The target is a DUF3168 domain-containing protein from Sphingomonadaceae, or possibly a single domain of it. Its site is a mostly helical surface where aromatic and aliphatic side chains lie among charged ones.

Target sequence: MSGADVVTGSDIIGALLRGYEPLTRFVPSDRIKAGRLGTTPLPALVITMISSVDRQTLKRGRMVRRTDRISVTVRAESHRDRKFAIRLIRLACADRTGRIAGAERVSVLTAGKGPEVDGPADSFEQAQDFKVSFDEPAF

The binder is a nanobody of 113 residues, starting as: DVQLVESGGGLVQPGGSLRLSCAASESILPGQLMAWYRQGPGEQRELVAVIISEDLIRYADSVKGRFTISRDNAKNMVYLLMSNLRPEDTAVYYCNRGRDGPWGQGTQVTVSS

Numbering is sequential along each chain and follows no antibody scheme. One part of the target's site includes Y20, E21, P22, R25 and F26; the other includes R80, K83, F84, R87, L88, L91, A92 and R96. All structures and changes in binding described here are computed, and none is measured in the laboratory.

## Step 1: L56I

Binder L56, in CDR2, rests against target K83 and F84. After L56I, the interface is plausibly less stable, and the starting design is kept. The mutant cannot be placed reliably on the target. Isoleucine is as large as leucine but branches nearer the backbone, so shape probably matters here.

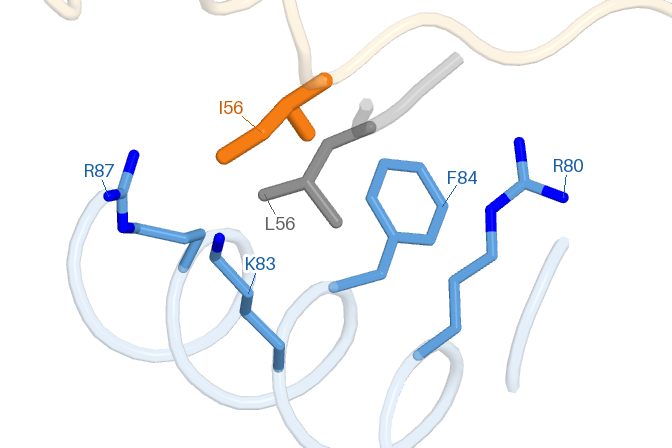
L56I is shown with the old side chain in gray, the new one in orange, and target R80, K83, F84 and R87 in blue. These views use one predicted model apiece and draw its polar contacts as dashes; the discussion ignores those that don't recur across predictions.

## Step 2: P30I and G31D

In CDR1, P30 has no steady target contact and G31 only grazes target R87. The P30I and G31D mutant should bind more avidly than the starting design, and becomes the best design so far. I30 also lacks a steady contact, while D31 forms a salt bridge with R87. That charge pairing may explain the gain, although removing proline could also relax the loop.

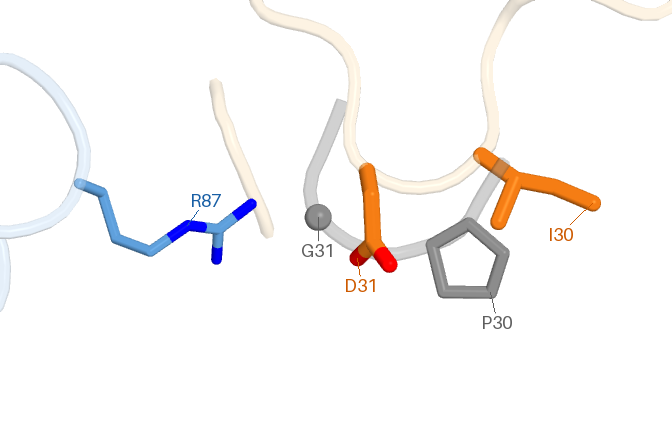
G31D and P30I are shown with target R87.

## Step 3: D31P and R99M

Binder D31 pairs with target R87. R99, in CDR3, lies against target Y20 and hydrogen-bonds to the backbone of target L91, despite the like charge of nearby R96. Carrying D31P and R99M, the nanobody is probably a much weaker binder than the best design so far, and both are dropped. No dependable complex emerges, perhaps because neither new side chain can supply the former polar interactions.

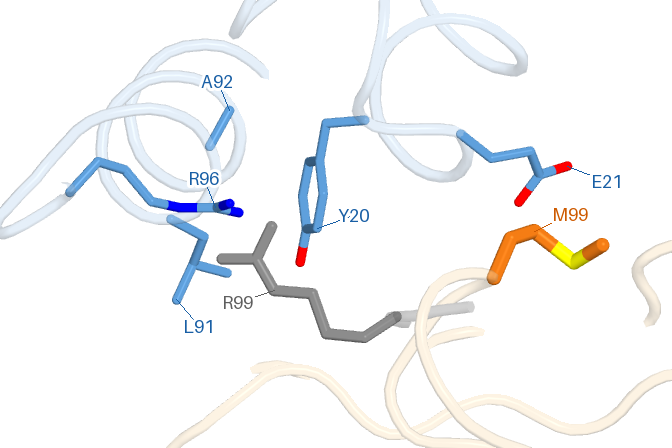
R99M is shown with target Y20, L91 and R96.

## Step 4: L33Y and R99W

L33, in CDR1, contacts target P22 and L91, while binder R99 engages Y20 and L91. Taken together, L33Y and R99W appear to disfavor binding strongly, and are discarded. Their contacts are uncertain. The larger rings may crowd the surface around L91, but neither can be blamed alone.

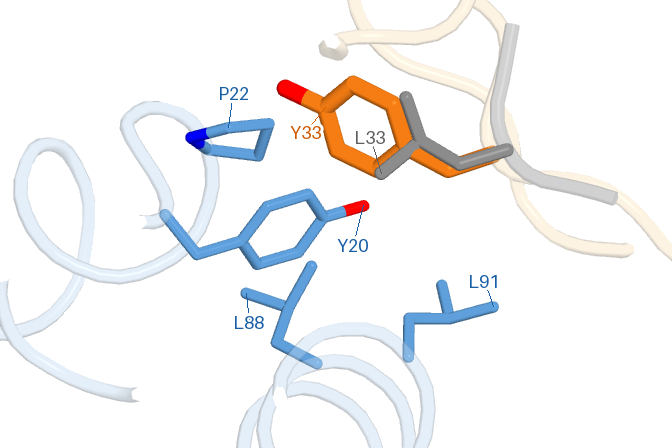
L33Y is shown with target Y20, P22, L88 and L91.

## Step 5: D31E and L56F

These replacements lengthen the acid paired with target R87 and enlarge the side chain against target K83 and F84. The prediction suggests poorer binding, so neither is kept. F56 retains those neighbors and reaches R87, while E31 has no steady contact. Binder I52 also loses target L88, and binder D55 its salt bridge with K83, suggesting that the ring shifts CDR2.

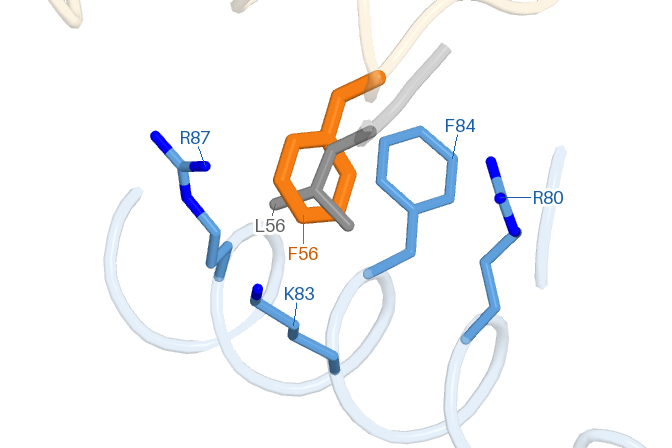
L56F is shown with target R80, K83, F84 and R87.

## Step 6: I52P

I52, in CDR2, sits against target F84, R87, L88 and L91. The interface after I52P is plausibly far less stable, and isoleucine stays. No reliable binding geometry is found. Proline probably covers this largely nonpolar patch poorly, and may also distort the backbone.

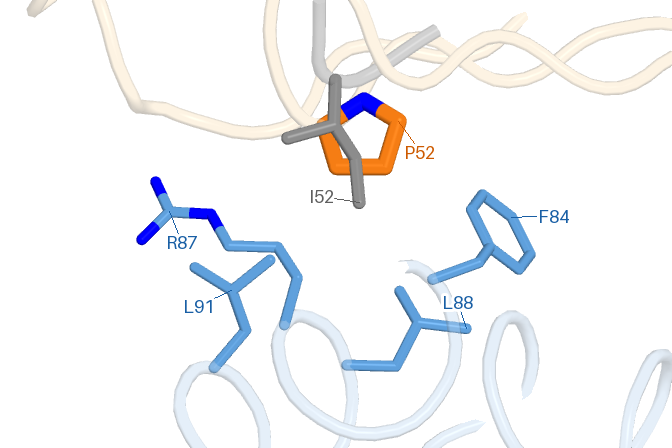
I52P is shown with target F84, R87, L88 and L91.

## Step 7: L56I and I57M

Binder L56 contacts target K83 and F84, and its neighbor I57 makes a backbone hydrogen bond to target R80. The double mutant should bind far less avidly than the best design so far, and is set aside. Its placement is unresolved. L56I is already unfavorable in step 1 and probably contributes, while methionine's share is unknown.

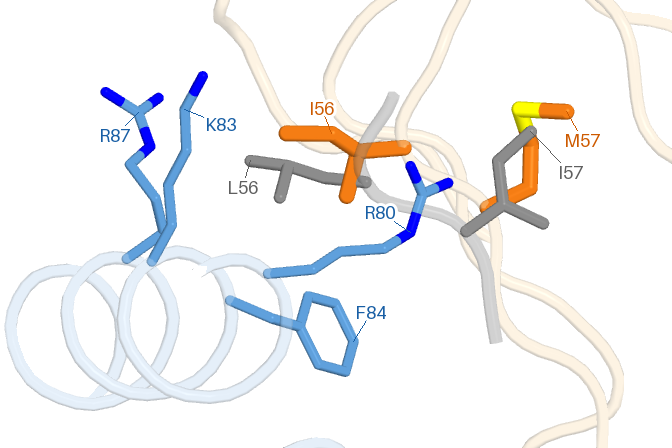
L56I and I57M are shown with target R80, K83, F84 and R87.

## Step 8: G98N

G98, in CDR3, lightly brushes target Y20 and P22. Taken on its own, G98N appears to disfavor binding greatly, so glycine remains. There is no trustworthy complex to explain why. Asparagine may lack room, or the loop may need glycine's backbone freedom.

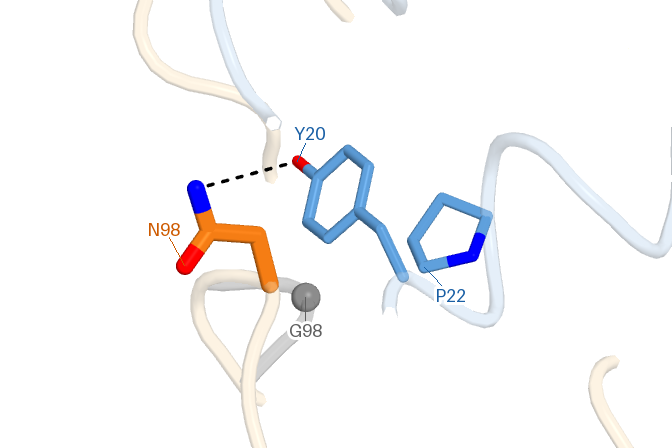
G98N is shown with target Y20 and P22.

## Step 9: V50I and L56F

In CDR2, V50 just reaches target F84, and L56 lies against K83 and F84. Modelling V50I with L56F suggests poorer binding, and the pair is dropped. I50 meets target P22 and F56 keeps leucine's partners. However, binder I52, D55 and R58 lose target L88, K83 and F26, respectively. The I52 and D55 losses echo step 5, pointing tentatively to phenylalanine's bulk.

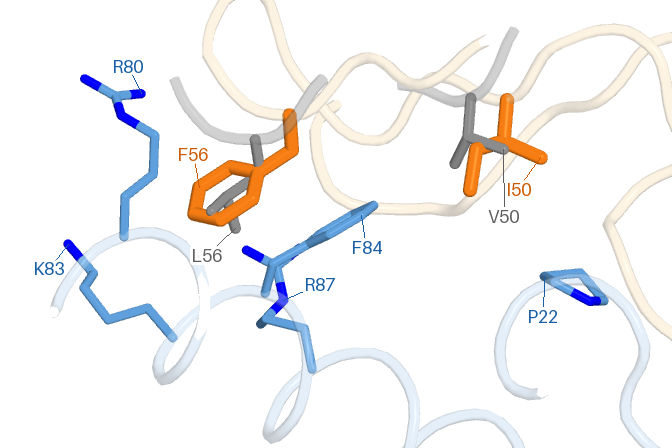
L56F and V50I are shown with target P22, K83 and F84.

## Step 10: D31L and R99P

Binder D31 pairs with target R87, and binder R99 contacts target Y20 and the L91 backbone. With D31L and R99P, the nanobody is probably a far weaker binder, and neither is carried forward. Its position on the target is uncertain. As in step 3, nonpolar side chains cannot reproduce the salt bridge or hydrogen bond, and proline may additionally bend CDR3.

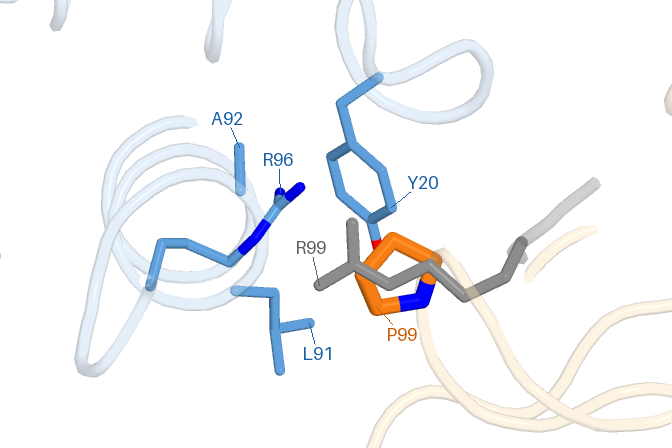
R99P is shown with target Y20, L91 and R96.

## Step 11: I52D

Binder I52 covers target F84, R87, L88 and L91. After I52D, the interface is plausibly much less stable, and the replacement is rejected. No convincing arrangement is predicted. Although aspartate could in principle pair with R87, this result and I52P suggest that the patch needs isoleucine's nonpolar bulk and shape.

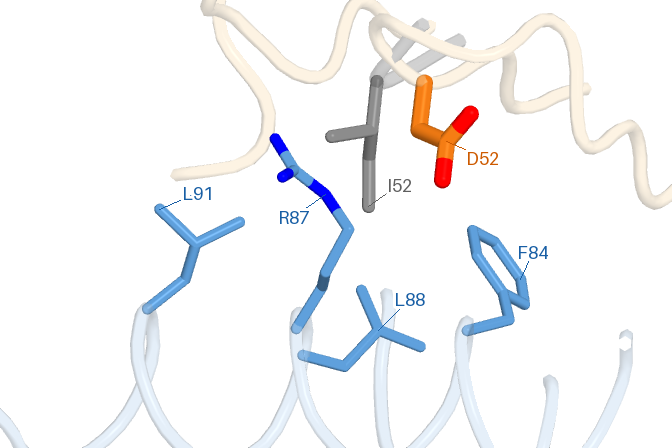
I52D is shown with target F84, R87, L88 and L91.

## Step 12: D31E and I57Y

Binder D31 forms a salt bridge with target R87, and the backbone of binder I57 bonds to target R80. The D31E and I57Y mutant should bind more avidly, and becomes the best design so far. E31 keeps the salt bridge and adds a backbone hydrogen bond to R87, while Y57 preserves the bond to R80. The added bond may help, but glutamate makes no steady contact in step 5, and neither replacement is isolated here.

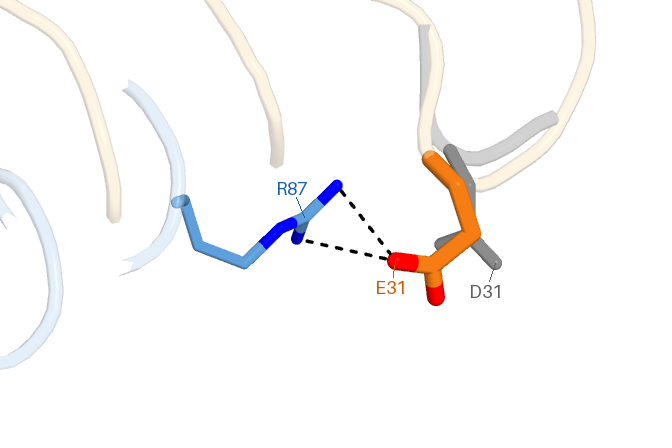
D31E is shown with target R87.

## Step 13: R58W

R58, in CDR2, leans on target F26 and F84; its initial salt bridge with target D81 is by now absent. By itself, R58W appears to favor binding, and it joins the best design so far. W58 retains F26 and F84 and adds target R25. Its broad ring probably suits these aromatic neighbors, and it removes a positive charge from a largely basic site.

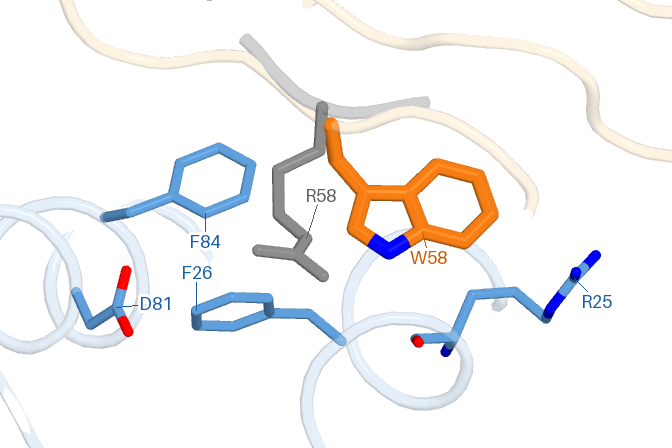
R58W is shown with target R25, F26, D81 and F84.

## Step 14: L29S and Y57I

L29, in CDR1, has no steady target contact, while binder Y57 now rests against target R80 as well as bonding to it. The prediction for L29S with Y57I suggests essentially unchanged binding, and they are not adopted. S29 likewise finds no partner, and I57 keeps only the backbone bond, so tyrosine's extra contact seems dispensable.

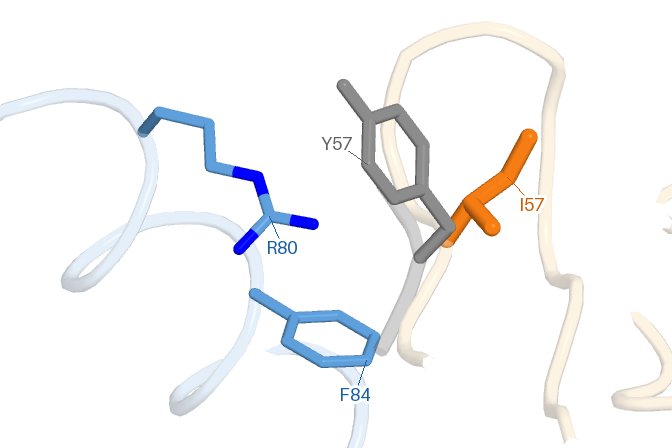
Y57I is shown with target R80 and F84.

## Step 15: E31D

In the best design so far, E31 now only skims target R87 and L91. The E31D mutant should bind about as well as that design, so glutamate stays. D31 lies against R87 and restores the salt bridge. The contacts do not explain the lack of gain; this pairing may add little once W58 is present.

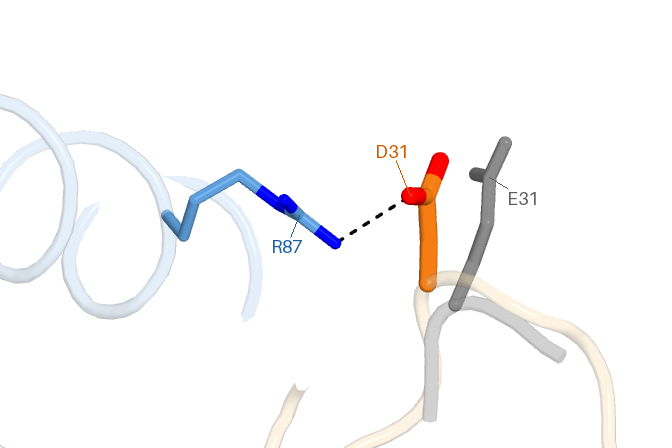
E31D is shown with target R87.

## Step 16: L33E and D55F

Binder L33 contacts target P22 and L91, and D55, in CDR2, makes a backbone hydrogen bond to target R80. Carrying L33E and D55F, the nanobody is probably a much weaker binder, and both are discarded. The new contacts cannot be established. A charge between nonpolar P22 and L91 may be costly, as may losing an acid beside basic R80 and K83.

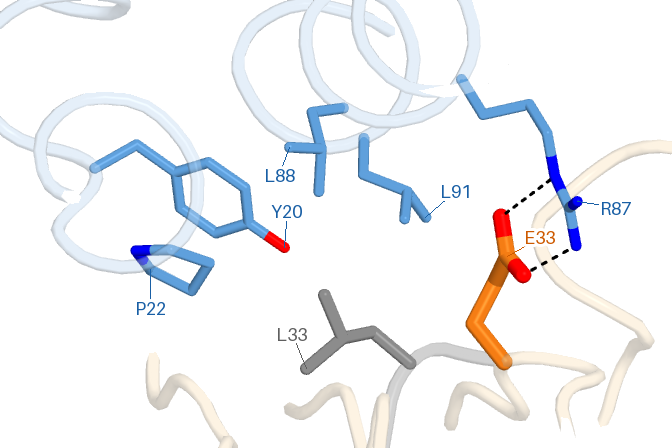
L33E is shown with target Y20, P22, R87, L88 and L91.

## The resulting design

The overall best design comes from step 13 and differs from the start by P30I, G31E, I57Y and R58W. It is predicted to bind far better than the starting nanobody, with a confidently modelled interface.

Final sequence: DVQLVESGGGLVQPGGSLRLSCAASESILIEQLMAWYRQGPGEQRELVAVIISEDLYWYADSVKGRFTISRDNAKNMVYLLMSNLRPEDTAVYYCNRGRDGPWGQGTQVTVSS

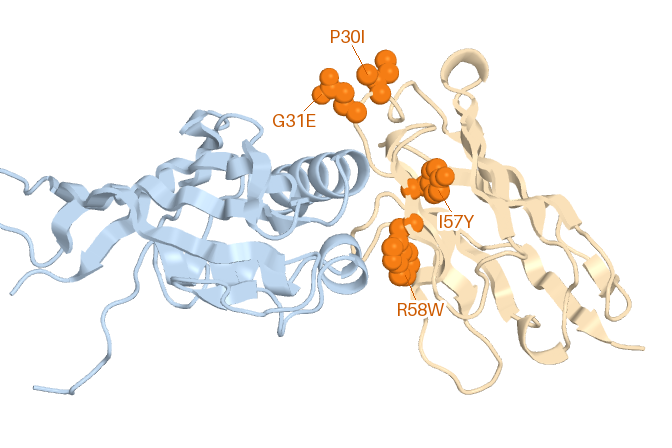
The final complex is shown with the target in pale blue, the binder in pale orange, and side chains that differ from the start as orange spheres.

The predictions favor a closely fitted nonpolar center, supplied mainly by CDR2. Binder V50, I52, L56 and W58 gather around target F84, with isoleucine preferred at 52, leucine at 56 and a large aromatic ring at 58. Binder L33 spans target P22 and L91, and framework L47 covers target E21, P22 and R25.

Around this center, the modelled interface uses backbone hydrogen bonds from binder positions 55 and 57 to target R80. Tyrosine and isoleucine appear comparable at 57, as do aspartate and glutamate at 31, near target R87. The predictions favor retaining binder G98, and also L33 and R99, although those two are only ever replaced alongside another residue.

The changes to avoid, on these predictions, are proline or aspartate at 52, altered branching at 56 and asparagine at 98. Paired replacements also argue, less directly, against an aromatic ring at 56 and against bulk or negative charge at 33.